How does an antibody hold a patch where greasy rings lie among charged and polar side chains? The helices and loops of this site, on a DUF503 domain-containing protein from Bacillota, mix tyrosines and a tryptophan with arginines, glutamines and acids. Burying the rings pays, but any polar group buried with them needs a partner to replace its water.

The target sequence: MFIYLLEVELLLEDCYSLKDKRRIIRSILDYARNQLKISSCEISNHDTYNLTRLGFVTISNQRNLAKDMLEQWLERIISYYPVQLQHYIIEER

The starting antibody Fv: VH: QVQLVQSGAEVKKPGASVKLSCKASGYDFSDDYINWVRQAPGQGLEWIGRILPGIGYASYAQKFQGRATLTADESTSTAYMELSSLRSEDTAVYFCARTPIFPFLPDSGYWGQGTLVTVSS VL: DIQMTQSPSSLSASVGDRVTITCRASQSVSSYLNWYQQKPGKAPKLLIYAASSLESGVPSRFSGSGSGTDFTLTISSLQPEDFATYYCQQSSSKPTTFGQGTKVEIK

The predicted pose of the binder on its target:
């Protein structure tokens, strides 16, 4: 059994309100939960309008599938959403 | 009803610029991407870029960086694409397409009717 | 950029035939793949998103499968209205890219 964690820190480009931040973050987290079937949450920076840290966790009995899915999810996040990647970690737990 | 209505056909000479419009209705214009995609005669589809009108965030395919400019006017719910330094190979039908940012929606489910831009000397 | 290669470039088939179109990505796109139908003079119409999810209002004879690099669009029983060009599109990485298209002609 393999458990993988993705932690990602994102700068939200041209975001000047917590409302706009929350819409973008909710879309990211809800897509992960409902389309990818992985656990997700905002880890920190809840009250900062242009910075967020998000966490995603998945489990698989195939190590490469869990890791690859999180790597592709990270690429989708930074390609689709108005965010800049500041830092990330992908770790087996 | 979601609708995207595009401006009319344009004929331009090489070196000129063109500015196309895409008027949106039936949804919250500020909250979803407007994509621009073109199709040269007899050819496939080519993504130019997209804009999120509510924050003014635009991104572009590298091929169009520096030539294409995407803007949006929230007060009129209208997106604009300007393409400069036109060449004959820019002759194409230009589409706008909405991509909802909210989850569970398809990437490009609603398209404008397209605008033909002809570049000839 | 991720290149999308469709096969075949064109095909002719009869009403009622099963039609299969394939799309190959130059690198993994996971399940971030869409299929479109385009008729002459019209905008593309979304058929399938997320590799296998059927768009609302699209007939159930259309289906999609695959993940990673290899994807398939199937029309289980071709109808006269299915004469069109079909495109795949990856939405995994920017720039989003389309296959070159597959023209389906009905005899």
């Amino acid at each position: 059994m393999f458990i993988y964690l993705l932690e990602v820190e994102l700068l939200l480009e041209d975001c000047y309100s917590l409302k706009d931040k929350r819409r973008i973050i909710r879309s990211i987290l809800d897509y992960a939960r409902n389309q990818l079937k992985i656990s997700s949450c905002e880890i920190s920076n809840h009250d900062t309008y242009n910075l967020t840290r998000l966490g995603f966790v998945t489990i698989s009995n195939q190590r490469n599938l869990a890791k690859d899915m999180l790597e592709q999810w990270l690429e989708r996040i930074i390609s689709y959403y108005p965010v800049q990647l500041q830092h990330y970690i992908i770790e087996e737990r | 009803q979601v609708q995207l209505v595009q401006s009319g056909a344009e004929v331009k000479k090489p070196g000129a610029s063109v500015k196309l419009s895409c008027k949106a209705s039936g949804y919250d214009f500020s909250d979803d991407y407007i994509n621009w995609v073109r199709q040269a005669p007899g050819q496939g589809l080519e993504w130019i870029g997209r804009i999120l009108p509510g924050i003014g965030y635009a991104s572009y395919a590298q091929k169009f960086q520096g030539r294409a400019t995407l803007t949006a006017d929230e007060s009129t719910s209208t997106a604009y694409m300007e393409l400069s330094s036109l060449r004959s190979e820019d002759t194409a039908v230009y589409f706008c397409a909405r991509t909802p940012i909210f989850p569970f929606l398809p990437d490009s489910g609603y398209w404008g009717q397209g605008t033909l831009v002809t570049v000839s000397s | 950029d991720i290149q999308m290669t469709q096969s075949p470039s064109s095909l002719s088939a009869s009403v009622g035939d099963r039609v299969t179109i394939t799309c190959r990505a130059s690198q993994s796109v996971s399940s971030y793949l869409n299929w479109y139908q385009q008729k002459p003079g019209k905008a593309p119409k979304l058929l399938i998103y997320a590799a296998s999810s059927l768009e609302s209002g699209v007939p159930s004879r259309f289906s999609g499968s695959g993940s990673g690099t290899d994807f398939t669009l199937t029309i289980s029983s071709l109808q006269p209205e299915d004469f069109a060009t079909y495109y795949c599109q990856q939405s995994s990485s920017k720039p989003t890219t389309f296959g070159q298209g597959t023209k389906v002609e009905i005899k």

Every structure and binding outcome here is a prediction, with no affinity measurement behind it. H: and L: mark the antibody's heavy and light chains, each numbered sequentially, and unprefixed residues belong to the target. Each variant is built from the reference, the best design so far.

We begin with H:Tyr57Leu and L:Lys94Asn. The tyrosine lies against Glu13 and Pro82, while the lysine makes a backbone hydrogen bond with Ser79. The pair appears highly detrimental to predicted binding. No reliable pose emerges, so neither swap can be singled out.

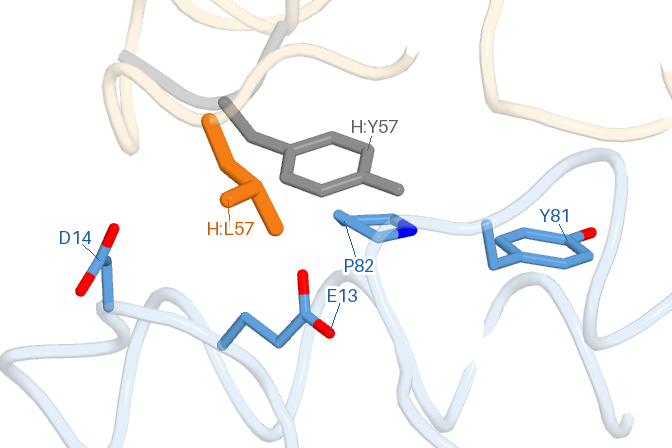
H:Tyr57Leu near Glu13, Asp14, Tyr81 and Pro82, with the old side chain gray, the new one orange and target residues blue. Here and below, any dashes link polar atoms that lie close in one sampled model; the text follows the consensus of the predictions, so the two can differ.

H:Ala58Thr and H:Ser108Phe replace two residues with no lasting target contact. This variant is predicted to be the stronger binder and becomes the reference. Neither new residue engages the target, but contacts shift along CDR-H3, the third heavy-chain loop: H:Phe102 takes over Ser27 and Asp30 from H:Pro103. The benefit may come indirectly, through loop shape.

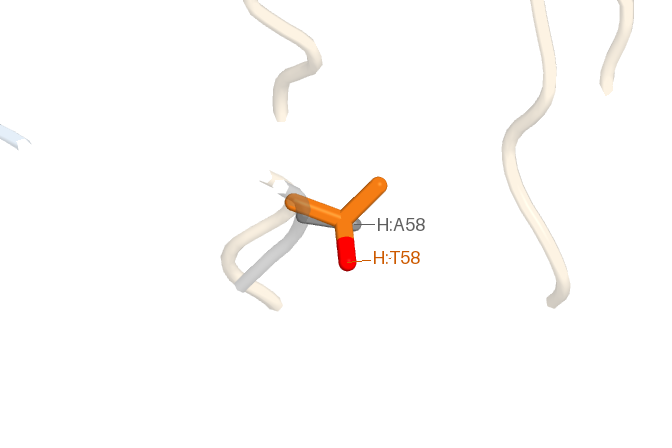
H:Ala58Thr, with no target residue near enough to draw.

Next come H:Leu105Ser and H:Asp107Ser, at positions that have no steady hold on the target in this reference. With both, the binder likely ranks alongside the reference, which stays. The serines find no partners either, suggesting little is at stake here in this pose.

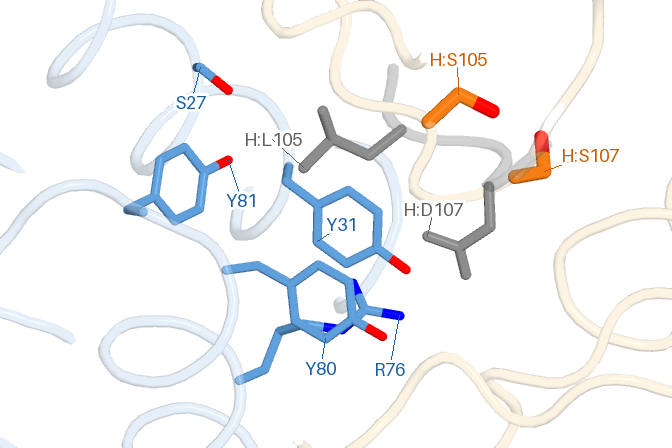
H:Leu105Ser and H:Asp107Ser with Ser27, Tyr31, Arg76, Tyr80 and Tyr81.

H:Asp31Lys, H:Arg50Met and L:Ser28Gln alter a salt bridge to Arg23, a glancing contact with Ser79 and Tyr80, and a hydrogen bond to Gln72, respectively. This form is expected to grip about as tightly and is set aside. The lysine keeps a backbone bond to Arg23 but puts positive charge near it and Lys19. Methionine on Tyr80, glutamine on Gln72 and a salt bridge from H:Asp107 to Arg76 may compensate.

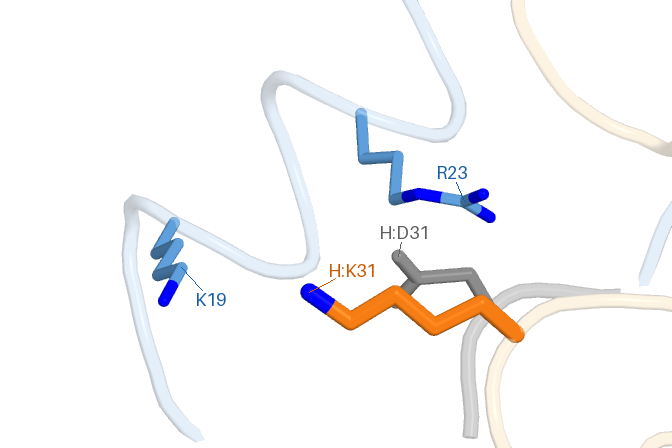
H:Asp31Lys beside Lys19 and Arg23.

In H:Leu52Glu, H:Phe104Met and L:Tyr32Asp, the leucine only brushes Pro82, the phenylalanine has no steady partner, and the tyrosine rests on Tyr31, Leu36 and Arg76. The trio appears severely detrimental to computed binding, and its pose is uncertain. Trading a well-packed ring for a small acid is one plausible cause.

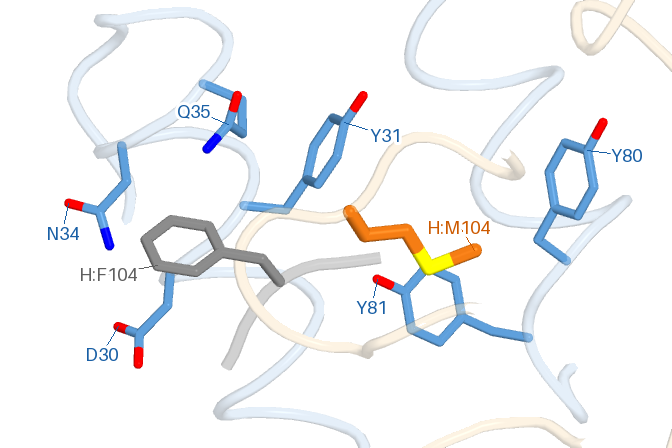
H:Phe104Met with Asp30, Tyr31, Asn34, Gln35, Tyr80 and Tyr81.

H:Thr99Ser, L:Pro95Tyr and L:Thr96Trp all change residues without persistent target contacts. The variant is predicted to be a far weaker binder, with no dependable pose. Two bulky rings may crowd the third light-chain loop, though contacts cannot confirm this.

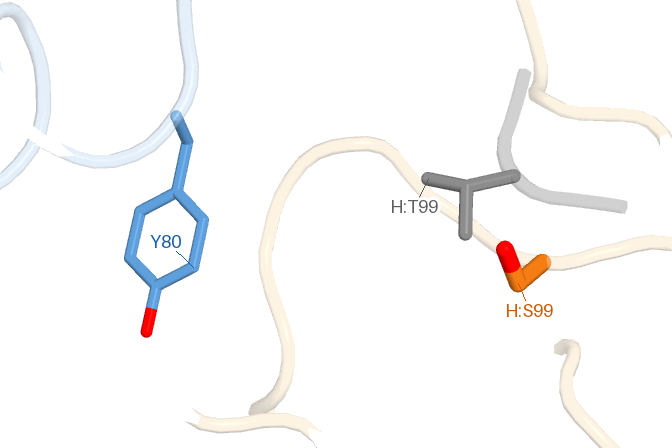
H:Thr99Ser near Tyr80.

H:Tyr33Asn removes a ring that lies on Tyr80 and hydrogen-bonds to its backbone. With this swap, the binder likely ranks above the reference, and it takes over. Asparagine hardly reaches Tyr80, but H:Arg50 now bonds to that backbone and H:Phe102 gains Tyr31 and Gln35. The smaller residue perhaps lets its neighbours settle more favorably.

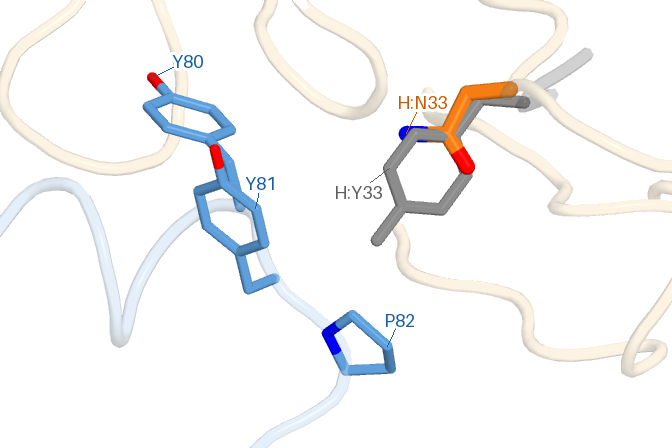
H:Tyr33Asn near Tyr80, Tyr81 and Pro82.

H:Pro103Ser and L:Tyr49Leu change a proline whose backbone bonds to Ser27 and a framework tyrosine resting on Gln35. This form is modelled to grip more tightly, so both carry forward. Leucine keeps Gln35, while serine only skims Ser27 and Tyr81. H:Phe102 moves onto Arg23, and H:Tyr57 bonds to the Glu13 backbone. Removing proline may free CDR-H3 to refit, though either swap could be responsible.

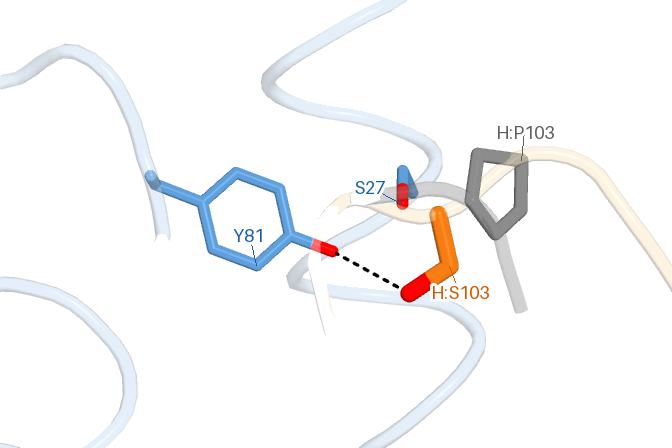
H:Pro103Ser beside Ser27 and Tyr81.

H:Asn33Tyr puts the original ring back in place of an asparagine that now has no steady contact. It appears strongly detrimental to predicted binding. Tyrosine regains its hold on Tyr80, but the pose shifts, costing the bonds from H:Asp31 to Arg23 and from H:Tyr57 to Glu13. An attractive local contact can apparently disturb the wider fit.

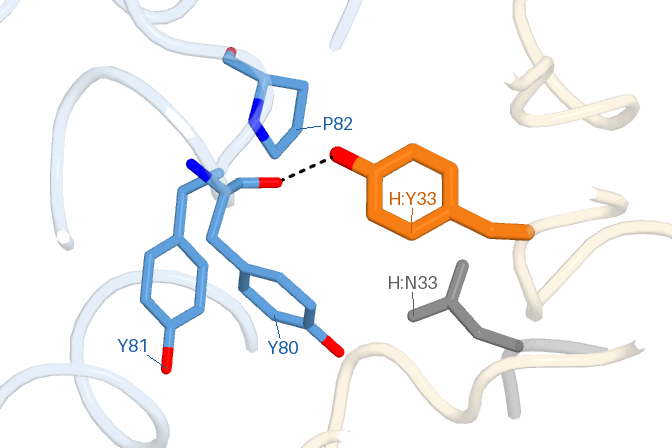
H:Asn33Tyr with Tyr80, Tyr81 and Pro82.

H:Phe102Tyr, H:Phe104Leu and L:Ser91Ile touch three anchors: the first on Arg23 and Ser27, the second on Tyr81 and Pro82, and the third hydrogen-bonded to Arg76. The variant is predicted to be much the weaker binder, and its placement is unresolved. Isoleucine has no hydroxyl to offer Arg76 and leucine has no flat ring, so either could contribute.

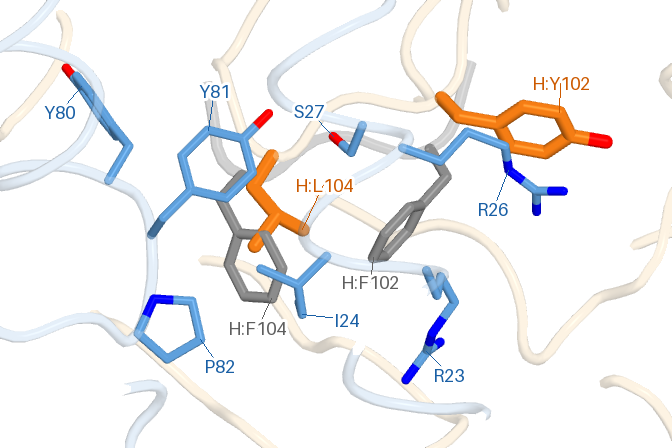
H:Phe104Leu and H:Phe102Tyr with Arg23, Ile24, Arg26, Ser27, Tyr80, Tyr81 and Pro82.

H:Asn33Tyr, H:Thr99Ser and H:Phe102Tyr now come together, and of the old residues only the phenylalanine holds the target, at Arg23 and Ser27. The binder likely ranks level with the reference, which is retained. In a shifted pose, H:Tyr33 and H:Ser99 both hydrogen-bond to Tyr80, and H:Tyr102 lies on Arg23 and Ile24. The cost of H:Tyr33 thus seems to depend on its neighbours, and neither companion swap is always harmful.

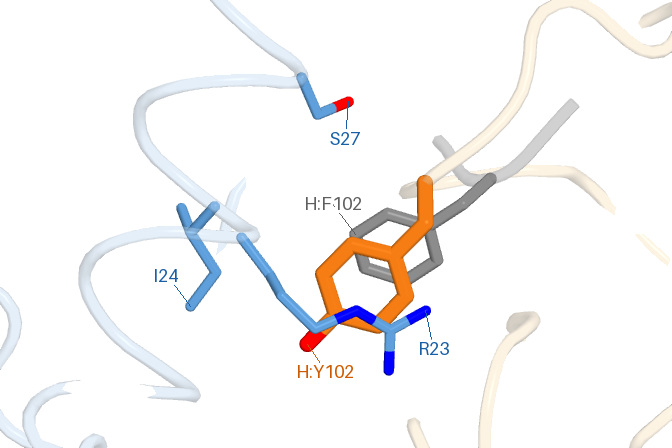
H:Phe102Tyr beside Arg23, Ile24 and Ser27.

The next swaps are H:Asp31Gly, H:Leu105Phe and L:Ser28Phe. The aspartate pairs with Arg23, the serine bonds to Asp68 and Gln72, and the leucine by now sits among Tyr31, Trp73, Arg76, Tyr80 and Tyr81. This form is expected to grip more tightly and becomes the reference. H:Phe105 keeps those neighbours and adds Ile77, plausibly filling the aromatic pocket better, while L:Phe28 covers Asp68 and Gln72. Glycine preserves the backbone bond to Arg23, and H:Asp32 takes over the salt bridge. The credit cannot be divided among the three.

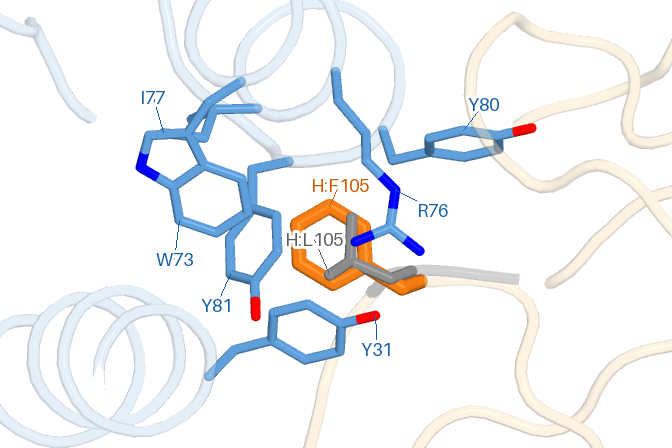
H:Leu105Phe among Tyr31, Trp73, Arg76, Ile77, Tyr80 and Tyr81.

H:Ser103Leu, H:Phe104Ser and H:Asp107Ile replace a faint touch on Tyr81, a ring on Tyr81 and Pro82, and a salt bridge to Arg76. The set appears very detrimental to modelled binding, leaving no trustworthy pose. Giving up both ring and charge pair probably costs too much.

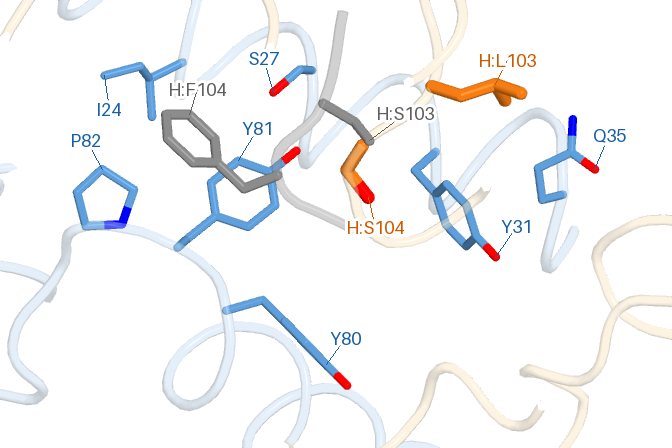
H:Phe104Ser and H:Ser103Leu, laid onto the reference pose, with Ile24, Ser27, Tyr31, Gln35, Tyr80, Tyr81 and Pro82.

H:Asn33Tyr is paired with L:Phe28Ser. The asparagine has no regular partner, while the phenylalanine lies across Asp68 and Gln72. This variant is predicted to bind far more weakly and has no settled pose. That fits the earlier difficulty with H:Tyr33 beside H:Thr99 and H:Phe102, although losing the light-chain ring may add to it.

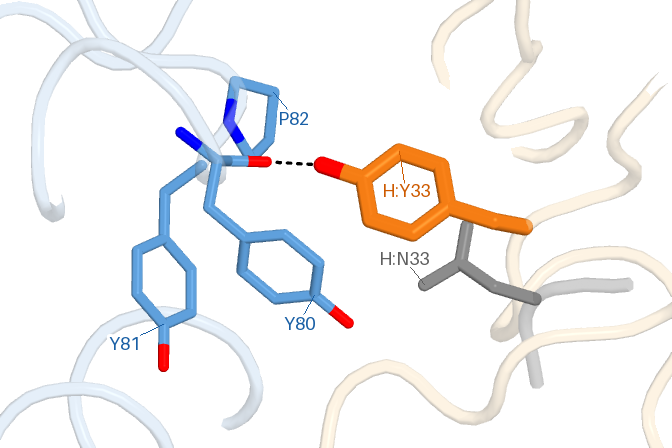
H:Asn33Tyr next to Tyr80, Tyr81 and Pro82.

H:Phe104Leu, L:Phe28Asp and L:Tyr32Arg remove rings from Tyr81 and Pro82, from Asp68 and Gln72, and from Leu36, Gln72, Trp73 and Arg76, respectively. The binder likely ranks far below the reference, and cannot be placed with confidence. Besides the lost packing, the reference pose would put acid near Asp68 and arginine near Arg76, both potentially repulsive.

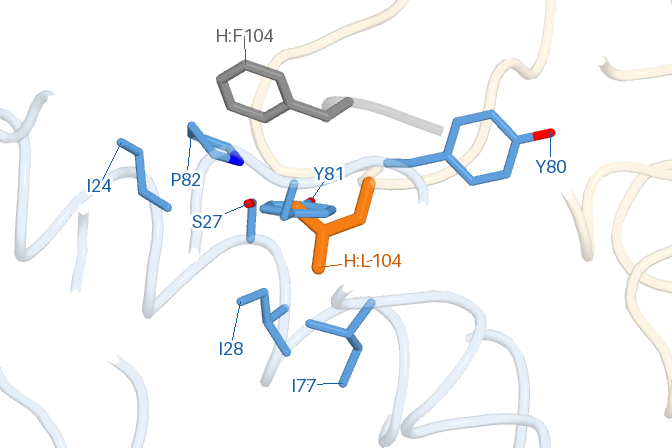
H:Phe104Leu, laid onto the reference pose, with Ile24, Ser27, Ile28, Ile77, Tyr80, Tyr81 and Pro82.

H:Phe102Ser, H:Phe105Ile and H:Asp107Ile replace the ring on Arg23, Ile24 and Ser27, the ring in the aromatic pocket, and the acid facing Arg76. This form is computed to grip much less tightly. Serine merely grazes Ser27, H:Ile105 misses Trp73 and Ile77, and H:Ile107 cannot form the salt bridge. Arg23 also loses its bonds to H:Gly31 and H:Asp32. Thinner packing and lost charge pairs probably combine.

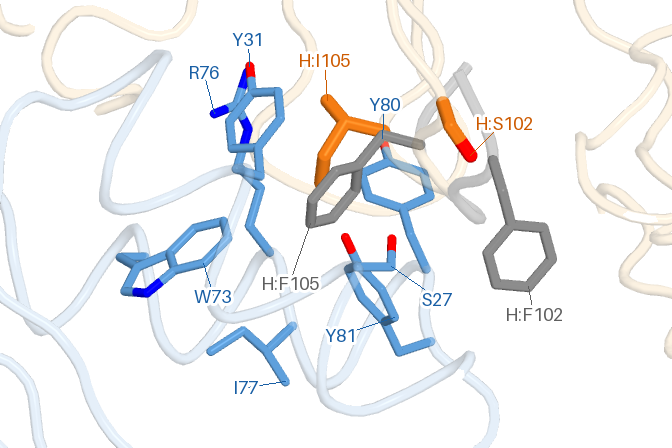
H:Phe105Ile and H:Phe102Ser with Ser27, Tyr31, Trp73, Arg76, Ile77, Tyr80 and Tyr81.

H:Phe102Trp and L:Ser91Arg enlarge the ring on Arg23, Ile24 and Ser27 and replace the serine bonded to Arg76. The pair appears sharply detrimental to predicted binding, and no convincing pose results. Tryptophan may be too large, or the arginine may crowd and repel Arg76. Both variants that replace L:Ser91 fare badly, though neither changes it alone.

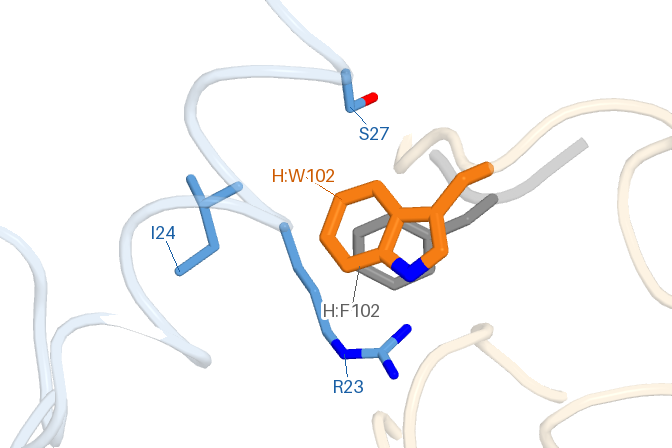
H:Phe102Trp near Arg23, Ile24 and Ser27.

The best design overall therefore carries H:Asp31Gly, H:Tyr33Asn, H:Ala58Thr, H:Pro103Ser, H:Leu105Phe, H:Ser108Phe, L:Ser28Phe and L:Tyr49Leu. It is predicted to bind far better than the start, with a confidently modelled interface.

Its sequence: VH: QVQLVQSGAEVKKPGASVKLSCKASGYDFSGDNINWVRQAPGQGLEWIGRILPGIGYTSYAQKFQGRATLTADESTSTAYMELSSLRSEDTAVYFCARTPIFSFFPDFGYWGQGTLVTVSS VL: DIQMTQSPSSLSASVGDRVTITCRASQFVSSYLNWYQQKPGKAPKLLILAASSLESGVPSRFSGSGSGTDFTLTISSLQPEDFATYYCQQSSSKPTTFGQGTKVEIK

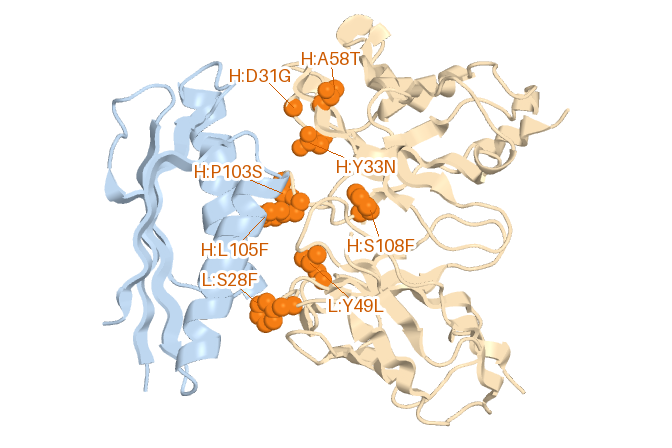
The whole final complex, with the target pale blue, the binder pale orange and side chains that differ from the start as orange spheres.

For this target, the predictions favor an aromatic CDR-H3: H:Phe105 in the pocket around Tyr31, Trp73, Ile77, Tyr80 and Tyr81, H:Phe104 on Tyr81 and Pro82, and phenylalanine or possibly tyrosine at H:102 against Arg23 and Ile24. Further rings at H:57, L:28 and L:32 cover Pro82 and the helix bearing Gln72. The target's arginines are met by acids and a small polar residue, with H:Asp32 at Arg23 and both H:Asp107 and L:Ser91 at Arg76, while H:Arg50 bonds to the Tyr80 backbone.

The predictions also favor the smaller asparagine at H:33, where tyrosine keeps pace only when nearby residues change too. They argue against charge at L:32, bulk at L:91, L:95 and L:96, and stripping the CDR-H3 rings, though each of these warnings rests on swaps made in combination.